Designing a minibinder against a Thermococcus toxin

The target is a toxin from the archaeon Thermococcus, or possibly one domain of it. The binding site combines an N-terminal helix, exposed strands and part of a C-terminal helix.

Target sequence: MNPYQLMKLIHSKNVEFIETVHFQNRLAGRDIPHDWIRRVFTNPQGIVGIIQQDEIGEKFLLYYSLDGDKDLVIVVKARQFKSKVRLTLITAYLQEKRRRMREDGK

Starting binder, a 78-residue miniprotein: NKKVELRLEFVRNALEVLEIVGSSKKTKRLVKRIRKRIARAVKKMSDEELLKELKKLEKIVNKALRKYGVFIIVPRSQ

Predicted complex (target, then binder):
């Protein structure tokens, strides 16, 4: 799967997602409200970026813009089947918006 | 050609993302223009020429996505 295709599937609501106990513990330990995770997938207009982390297209970072200077970053493993994608939510964290990927440095 | 087919898929999917996040008439005209360029290129260009054209078009679409504040990163080996 490529990140353009993943963005399309999220916006068309062709996503199933799975939260593990590990993921839930990570949210609690970082004081991340669980409903922010739901918001990413119910209101995907806030997704500002997708980074493919691996060569085979199974691991991605999703960047969701929050109010203020932070993004919610969600690490997912993606498995496509038919016209849908199943996302296993691995972890999530907050990151300063200034740390987003930048293409043209010097 | 497998490289051409992969790059064509990337550009087509990137255009769909741009239609989703962009709402202006200017964006809609850009998408329509790029789709026409793809159709002409597929019909007229060799595989080597087409691959260069598709990479150029992908850069144009990504630049437009960044104007809407959206970034999408693919590993360079793709």
């Amino acid at each position: 799967m490529n990140p353009y295709q993943l963005m399309k599937l999220i916006h068309s609501k062709n996503v199933e997602f799975i939260e593990t106990v590990h993921f839930q513990n990570r949210l609690a330990g970082r004081d991340i409200p669980h409903d922010w995770i739901r918001r990413v997938f119910t209101n995907p207009q806030g997704i500002v970026g997708i980074i493919q982390q691996d060569e085979i297209g199974e691991k991605f970072l999703l960047y969701y813009s929050l109010d203020g200077d932070k993004d919610l970053v969600i690490v997912v493993k993606a498995r496509q089947f038919k016209s849908k994608v199943r996302l296993t939510l691995i972890t999530a964290y907050l990151q300063e918006k200034r740390r987003r990927m930048r293409e043209d440095g010097k | 050609n497998k490289k051409v087919e992969l790059r064509l898929e990337f550009v087509r999917n990137a255009l769909e993302v741009l239609e989703i996040v962009g709402s202006s008439k200017k964006t809609k005209r850009l998408v329509k223009r790029i789709r026409k360029r793809i159709a002409r290129a597929v019909k007229k260009m060799s595989d080597e020429e087409l691959l260069k054209e598709l990479k150029k078009l992908e850069k144009i679409v990504n630049k437009a996505l960044r104007k809407y504040g959206v970034f999408i990163i693919v590993p360079r080996s793709q």

At the start, the binder's first and third helices meet the target's N-terminal helix around Y4, while binder F71 to I73 form a strand alongside target V48 to Q52. All structures and outcomes here are computed, and none is measured in an experiment. Each design is built from and compared with the baseline, the best design so far. Substitutions always refer to the binder.

1. What do F71->Q and I73->L do to the binder's strand? Prediction: the design comes out far behind. Both original residues make backbone hydrogen bonds to the target strand, and F71 also rests against target V48, G49, I51, Y63 and R100. The variant has no reliable placement. Polar glutamine may suit that largely nonpolar patch poorly, and leucine favors strands less than isoleucine, but their effects cannot be separated.

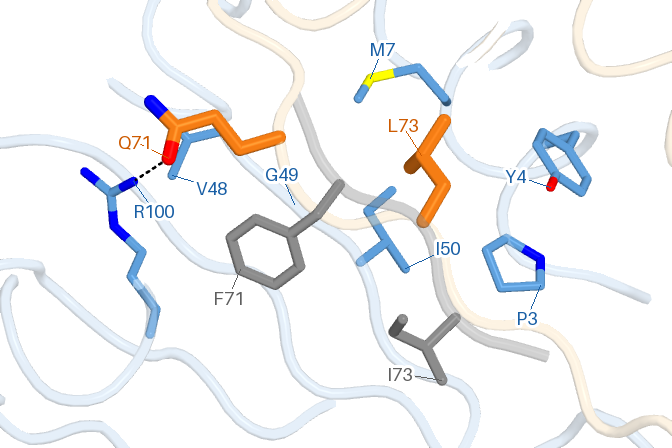
F71->Q and I73->L near target P3, Y4, V48, G49 and I50, with old side chains gray, new ones orange and target residues blue. In every panel, a dashed line is a polar contact in that particular model; some don't hold up in repeat predictions, and the text doesn't count them.

2. How does the binder fare with V70->A and I72->R? Prediction: binding is greatly diminished. Loop residue V70 only grazes target M7, I47 and V48, while strand residue I72 sits against target P3 and Y4. No convincing complex emerges. Putting a charge against those rings could be costly, though shrinking V70 may matter too.

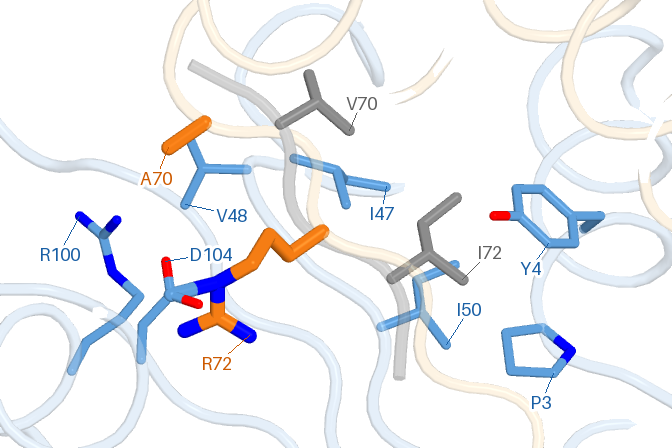
I72->R and V70->A with target P3, Y4, I47 and V48.

3. Can N62->M in the third helix accompany F71->N? Prediction: this is a much poorer binder, with no dependable docking. Methionine cannot reproduce N62's hydrogen bond to target Y4, and asparagine offers little of F71's nonpolar surface. Either loss could be responsible.

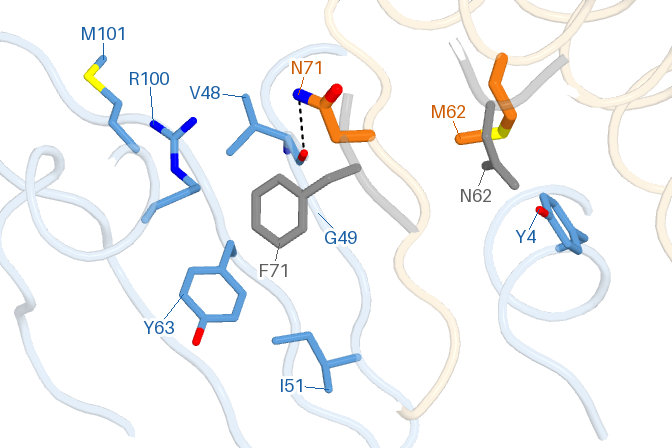
F71->N and N62->M near target Y4, V48, I51 and Y63.

4. What about R66->L in the third helix with F71->Y? Prediction: the pair is severely damaging, and the binding mode becomes uncertain. Leucine cannot form R66's salt bridge with target E103. Tyrosine keeps the ring at position 71 but adds a hydroxyl that may be hard to accommodate. With both changed, tyrosine alone cannot be judged.

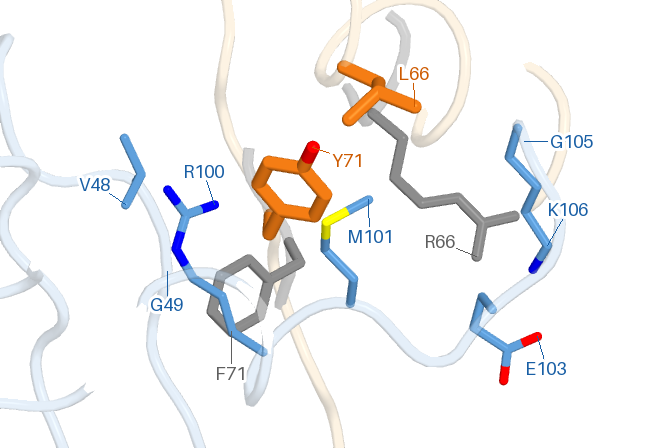
F71->Y and R66->L beside target V48, G49, R100 and E103.

5. Where do F71->L and Q78->K leave the design? Prediction: far behind the baseline. Originally, terminal Q78 hydrogen-bonds to the backbone of target E55, and F71 covers the strand patch. The variant cannot be placed with confidence. Leucine is hydrophobic but may lack the breadth of a flat ring, although the lysine clouds that inference.

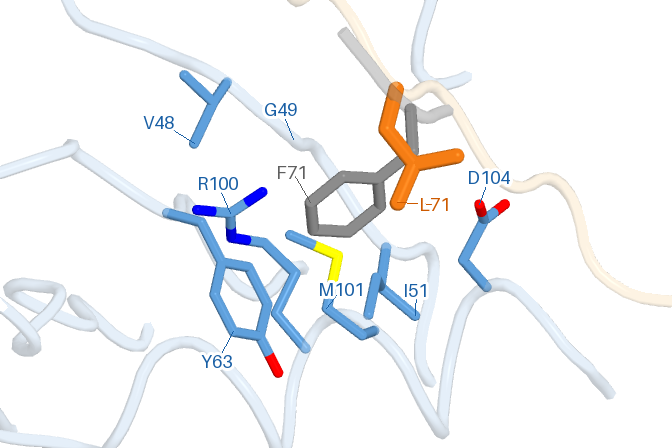
F71->L among target V48, G49, I51, Y63 and R100.

6. What follows from I20->E in the first helix? Prediction: binding is diminished. I20 leans against target K8 and H11. Glutamate might seem a natural partner for lysine, yet no trustworthy arrangement results. Lysine's stem and histidine's ring also offer surface for a nonpolar side chain, which appears more useful here than an opposite charge.

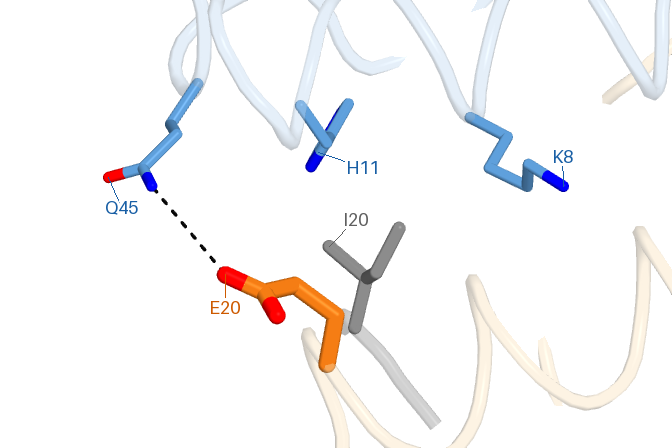
I20->E beside target K8 and H11.

7. How does the first helix respond to A14->I? Prediction: the substitution is highly damaging. A14 puts its methyl group against target Y4, whereas the isoleucine variant finds no well-defined position. The branched side chain probably crowds the tyrosine or the surrounding binder residues.

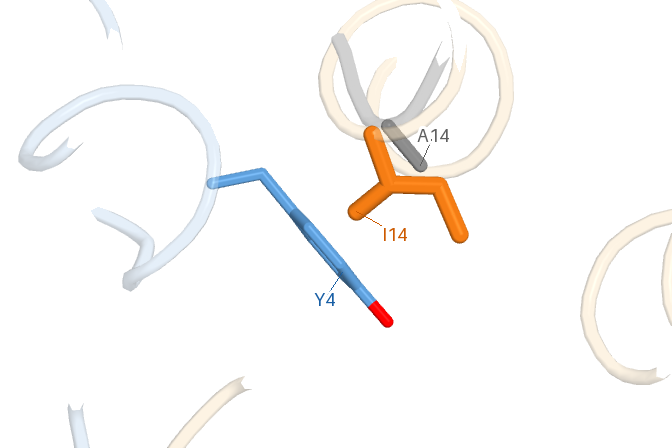
A14->I next to target Y4, with the variant superimposed on the earlier design's pose.

8. What comes of R66->F with P75->S in the tail? Prediction: a poorer binder. R66's salt bridge to target E103 disappears, and phenylalanine finds no lasting partner. P75 lies against target Q52, whereas serine merely brushes Q52, D54 and E55. Binder S77 and Q78 also lose their hydrogen bonds to target E55. The cost cannot be assigned to either substitution.

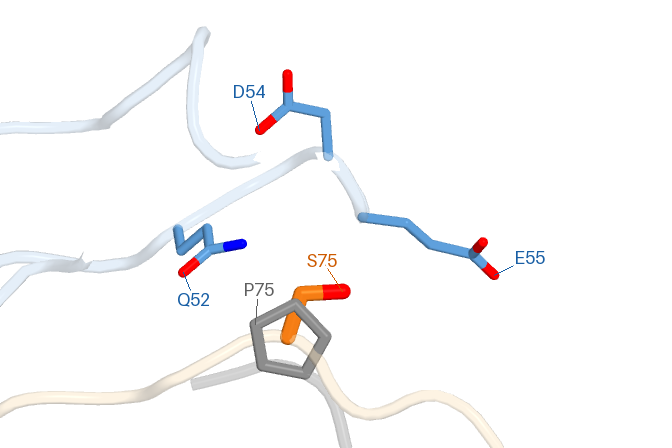
P75->S near target Q52, D54 and E55.

9. What does N13->S change on the first helix? Prediction: it boosts binding greatly, and the design becomes the baseline. N13 touches target Y4 and hydrogen-bonds to target K8. Serine keeps the Y4 contact and gives up that bond, while binder E9 gains a hydrogen bond to target Q5. The smaller side chain may let the helices settle together more comfortably.

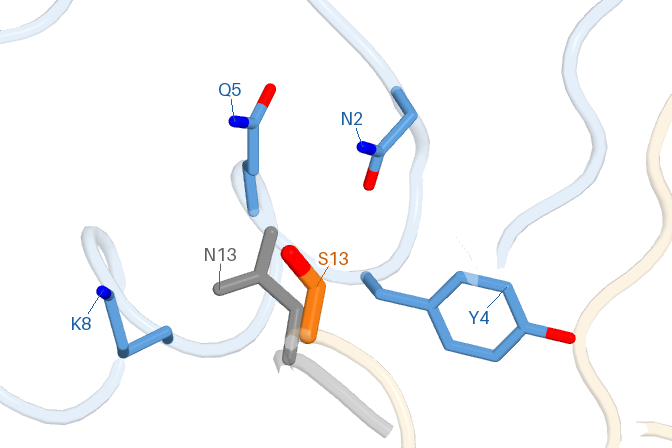
N13->S with target N2, Y4, Q5 and K8.

10. What is the effect of F71->T on its own? Prediction: the design comes out behind. Threonine touches target D104 but abandons the ring's broad patch, and the backbone now bonds to target V48 and G49 instead of V48 and I50. Binder I73 loses its backbone bond to target Q52, V74 leaves target P3, and R66 loses its salt bridge, which in this baseline is with target D104. The ring apparently helps align the whole strand.

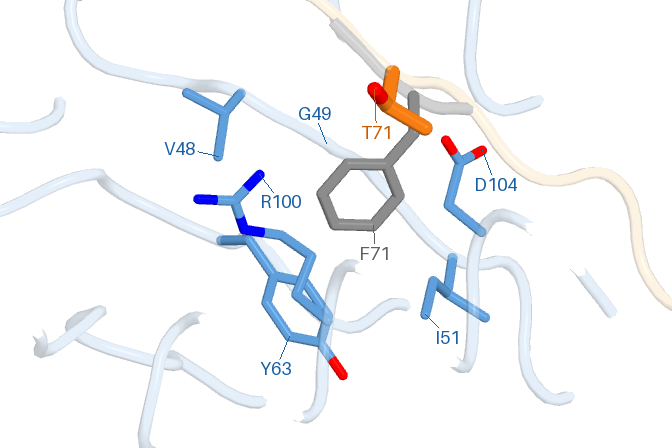
F71->T among target V48, G49, I51, Y63, R100 and D104.

11. How do L65->I in the third helix and P75->A combine? Prediction: they are strongly advantageous, and both join S13 in the baseline. L65 only skims target Y4, but isoleucine nestles against it. Alanine retains proline's contact with target Q52. Binder S77 and Q78 lose their hydrogen bonds to target E55, so those seem dispensable. A snugger fit around Y4 is a plausible explanation, though neither substitution is tested alone.

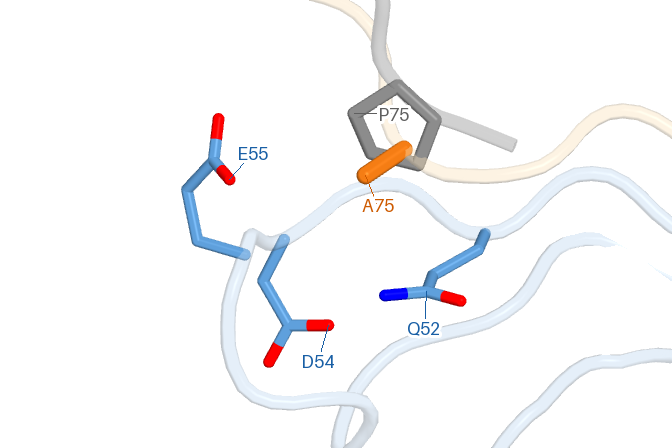
P75->A beside target Q52, D54 and E55.

12. What happens with A14->F and I72->W? Prediction: binding falls steeply, with no credible docking. A14 and I72 both touch target Y4, and I72 also meets target P3. Large rings probably overfill this space. That fits design 7, although the paired change leaves each ring's share unknown.

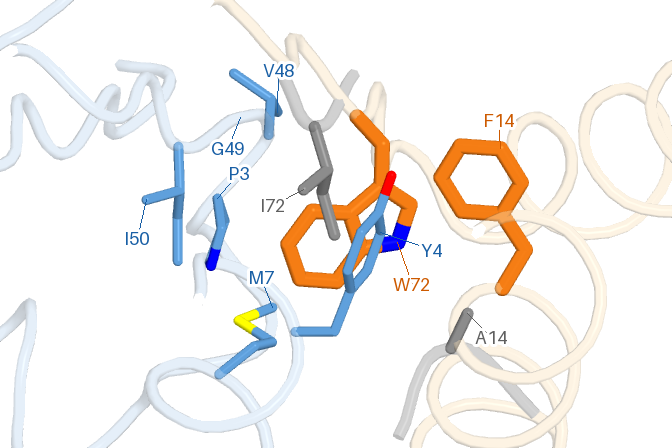
I72->W and A14->F around target P3, Y4 and M7.

13. What results from I65->L with R76->Y in the tail? Prediction: a far poorer binder. Restoring leucine reduces the target Y4 contact to a light touch. Tyrosine exchanges R76's salt bridge with target E103 for contacts with target Q52, D54 and E55, while binder A75 leaves Q52. This is consistent with isoleucine mattering at 65, but the rearranged tail may also contribute.

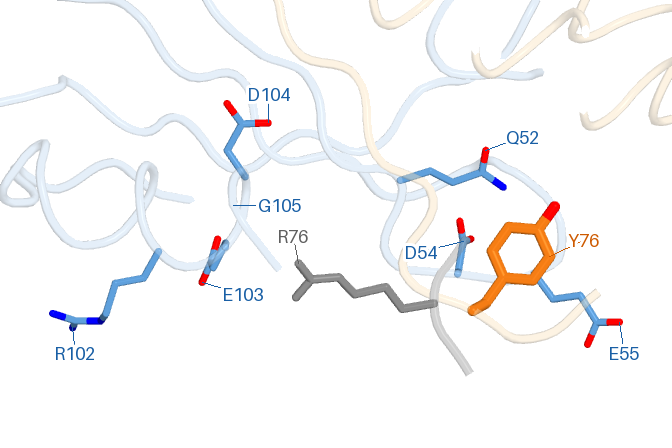
R76->Y with target Q52, D54, E55 and E103.

14. How are A14->Y and I65->S received? Prediction: they are very damaging, and the complex cannot be modelled with confidence. Both original side chains rest against target Y4. Tyrosine presumably crowds position 14, as the other large replacements seem to, while serine removes nonpolar surface at 65. Either could disrupt the fit.

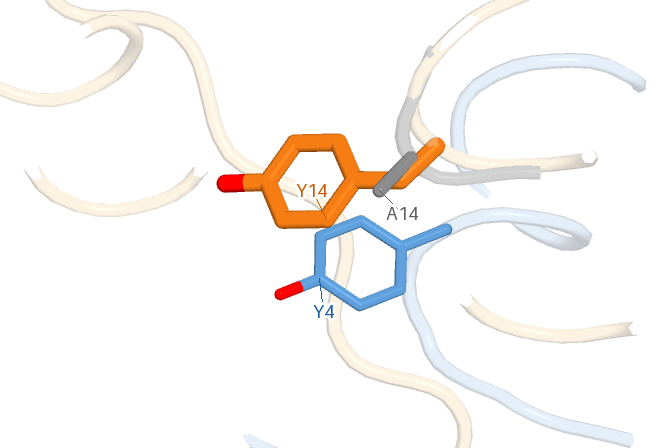
A14->Y beside target Y4, with the variant overlaid on the earlier design's pose.

15. Does reversing a charge with E48->K matter? Prediction: it is tolerated, with essentially no change, and the baseline keeps E48. Neither side chain at this third-helix position makes a persistent contact with the target, which probably explains the indifference.

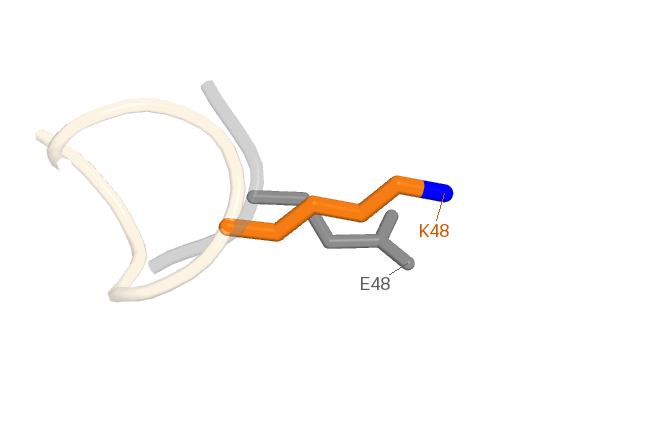
E48->K, with no target residue close enough to be drawn.

16. What does R76->W do by itself? Prediction: the design comes out about level, so R76 stays. The salt bridge to target E103 is lost and tryptophan only grazes target E55, suggesting that the bridge adds little. This shifts suspicion in design 13 toward I65->L, although tyrosine and tryptophan need not behave alike.

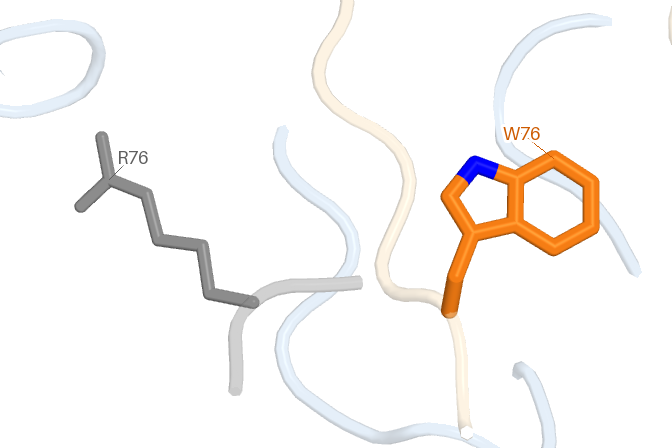
R76->W, with the old binder overlaid on the new pose and no target residue near enough to be drawn.

17. What if E16->D shortens an acidic side chain on the first helix? Prediction: binding is about the same, and E16 is retained. Both residues lie against target K8 and form a salt bridge with it. The flexible lysine can presumably reach either carboxylate.

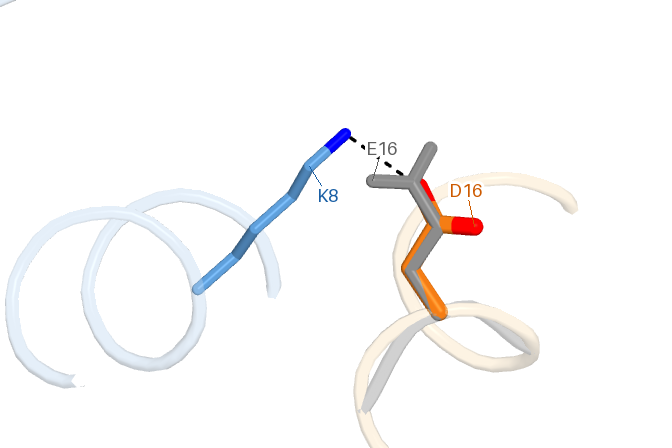
E16->D beside target K8.

18. How does the design fare with R66->G and F71->D? Prediction: it comes out behind. Glycine loses R66's contact and salt bridge with target D104, while also removing a positive charge near target K106. Aspartate preserves the backbone bonds to target V48 and I50 but none of the ring's packing. Strand pairing alone seems insufficient, though glycine may also weaken the third helix.

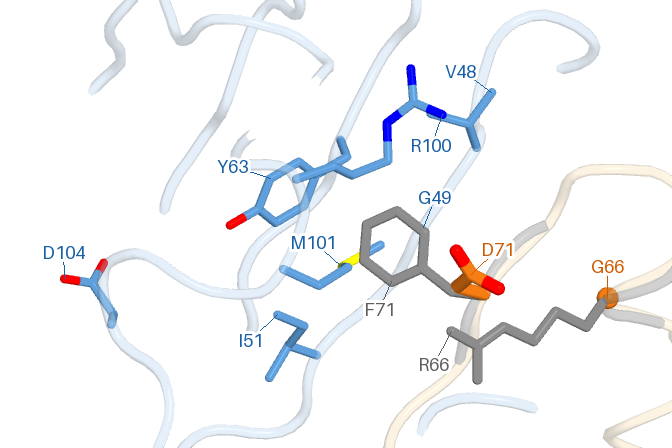
F71->D and R66->G near target V48, I51, Y63, R100 and D104.

The best design overall is design 11, carrying N13->S, L65->I and P75->A. It is a far better predicted binder than the start, and its interface is modelled with confidence.

Final sequence: NKKVELRLEFVRSALEVLEIVGSSKKTKRLVKRIRKRIARAVKKMSDEELLKELKKLEKIVNKAIRKYGVFIIVARSQ

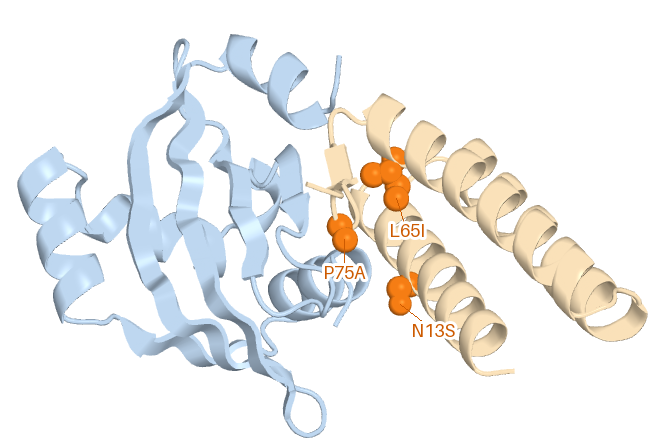
The whole final complex, with the target pale blue, the binder pale orange and side chains that differ from the start as orange spheres.

What does this target want from a binder? Above all, the predictions favor a close fit around target Y4. That means small side chains at binder 13 and 14, serine and alanine here, and nonpolar surfaces from F10, V17, I65 and I72, with E58 and N62 supplying hydrogen bonds. Support for I65 and I72 comes from paired substitutions, and F10, V17 and E58 are untested. Nearby, the predictions prefer isoleucine to glutamate at binder 20, against target K8 and H11, and accept either acidic residue at 16.

They also favor a binder strand paired with target V48 to Q52, with F71 spread over the patch that includes target I51, Y63 and R100. Every design replacing that phenylalanine falls behind in the prediction, although only threonine is tested alone. R66 is reasonable to keep near the target's acidic E103 and D104, but its own contribution is never isolated. Binder 48 and the tail's polar contacts appear more forgiving. The modelled results argue against bulk at 14, against giving up the ring at 71, and against trading a snug nonpolar contact for a charge.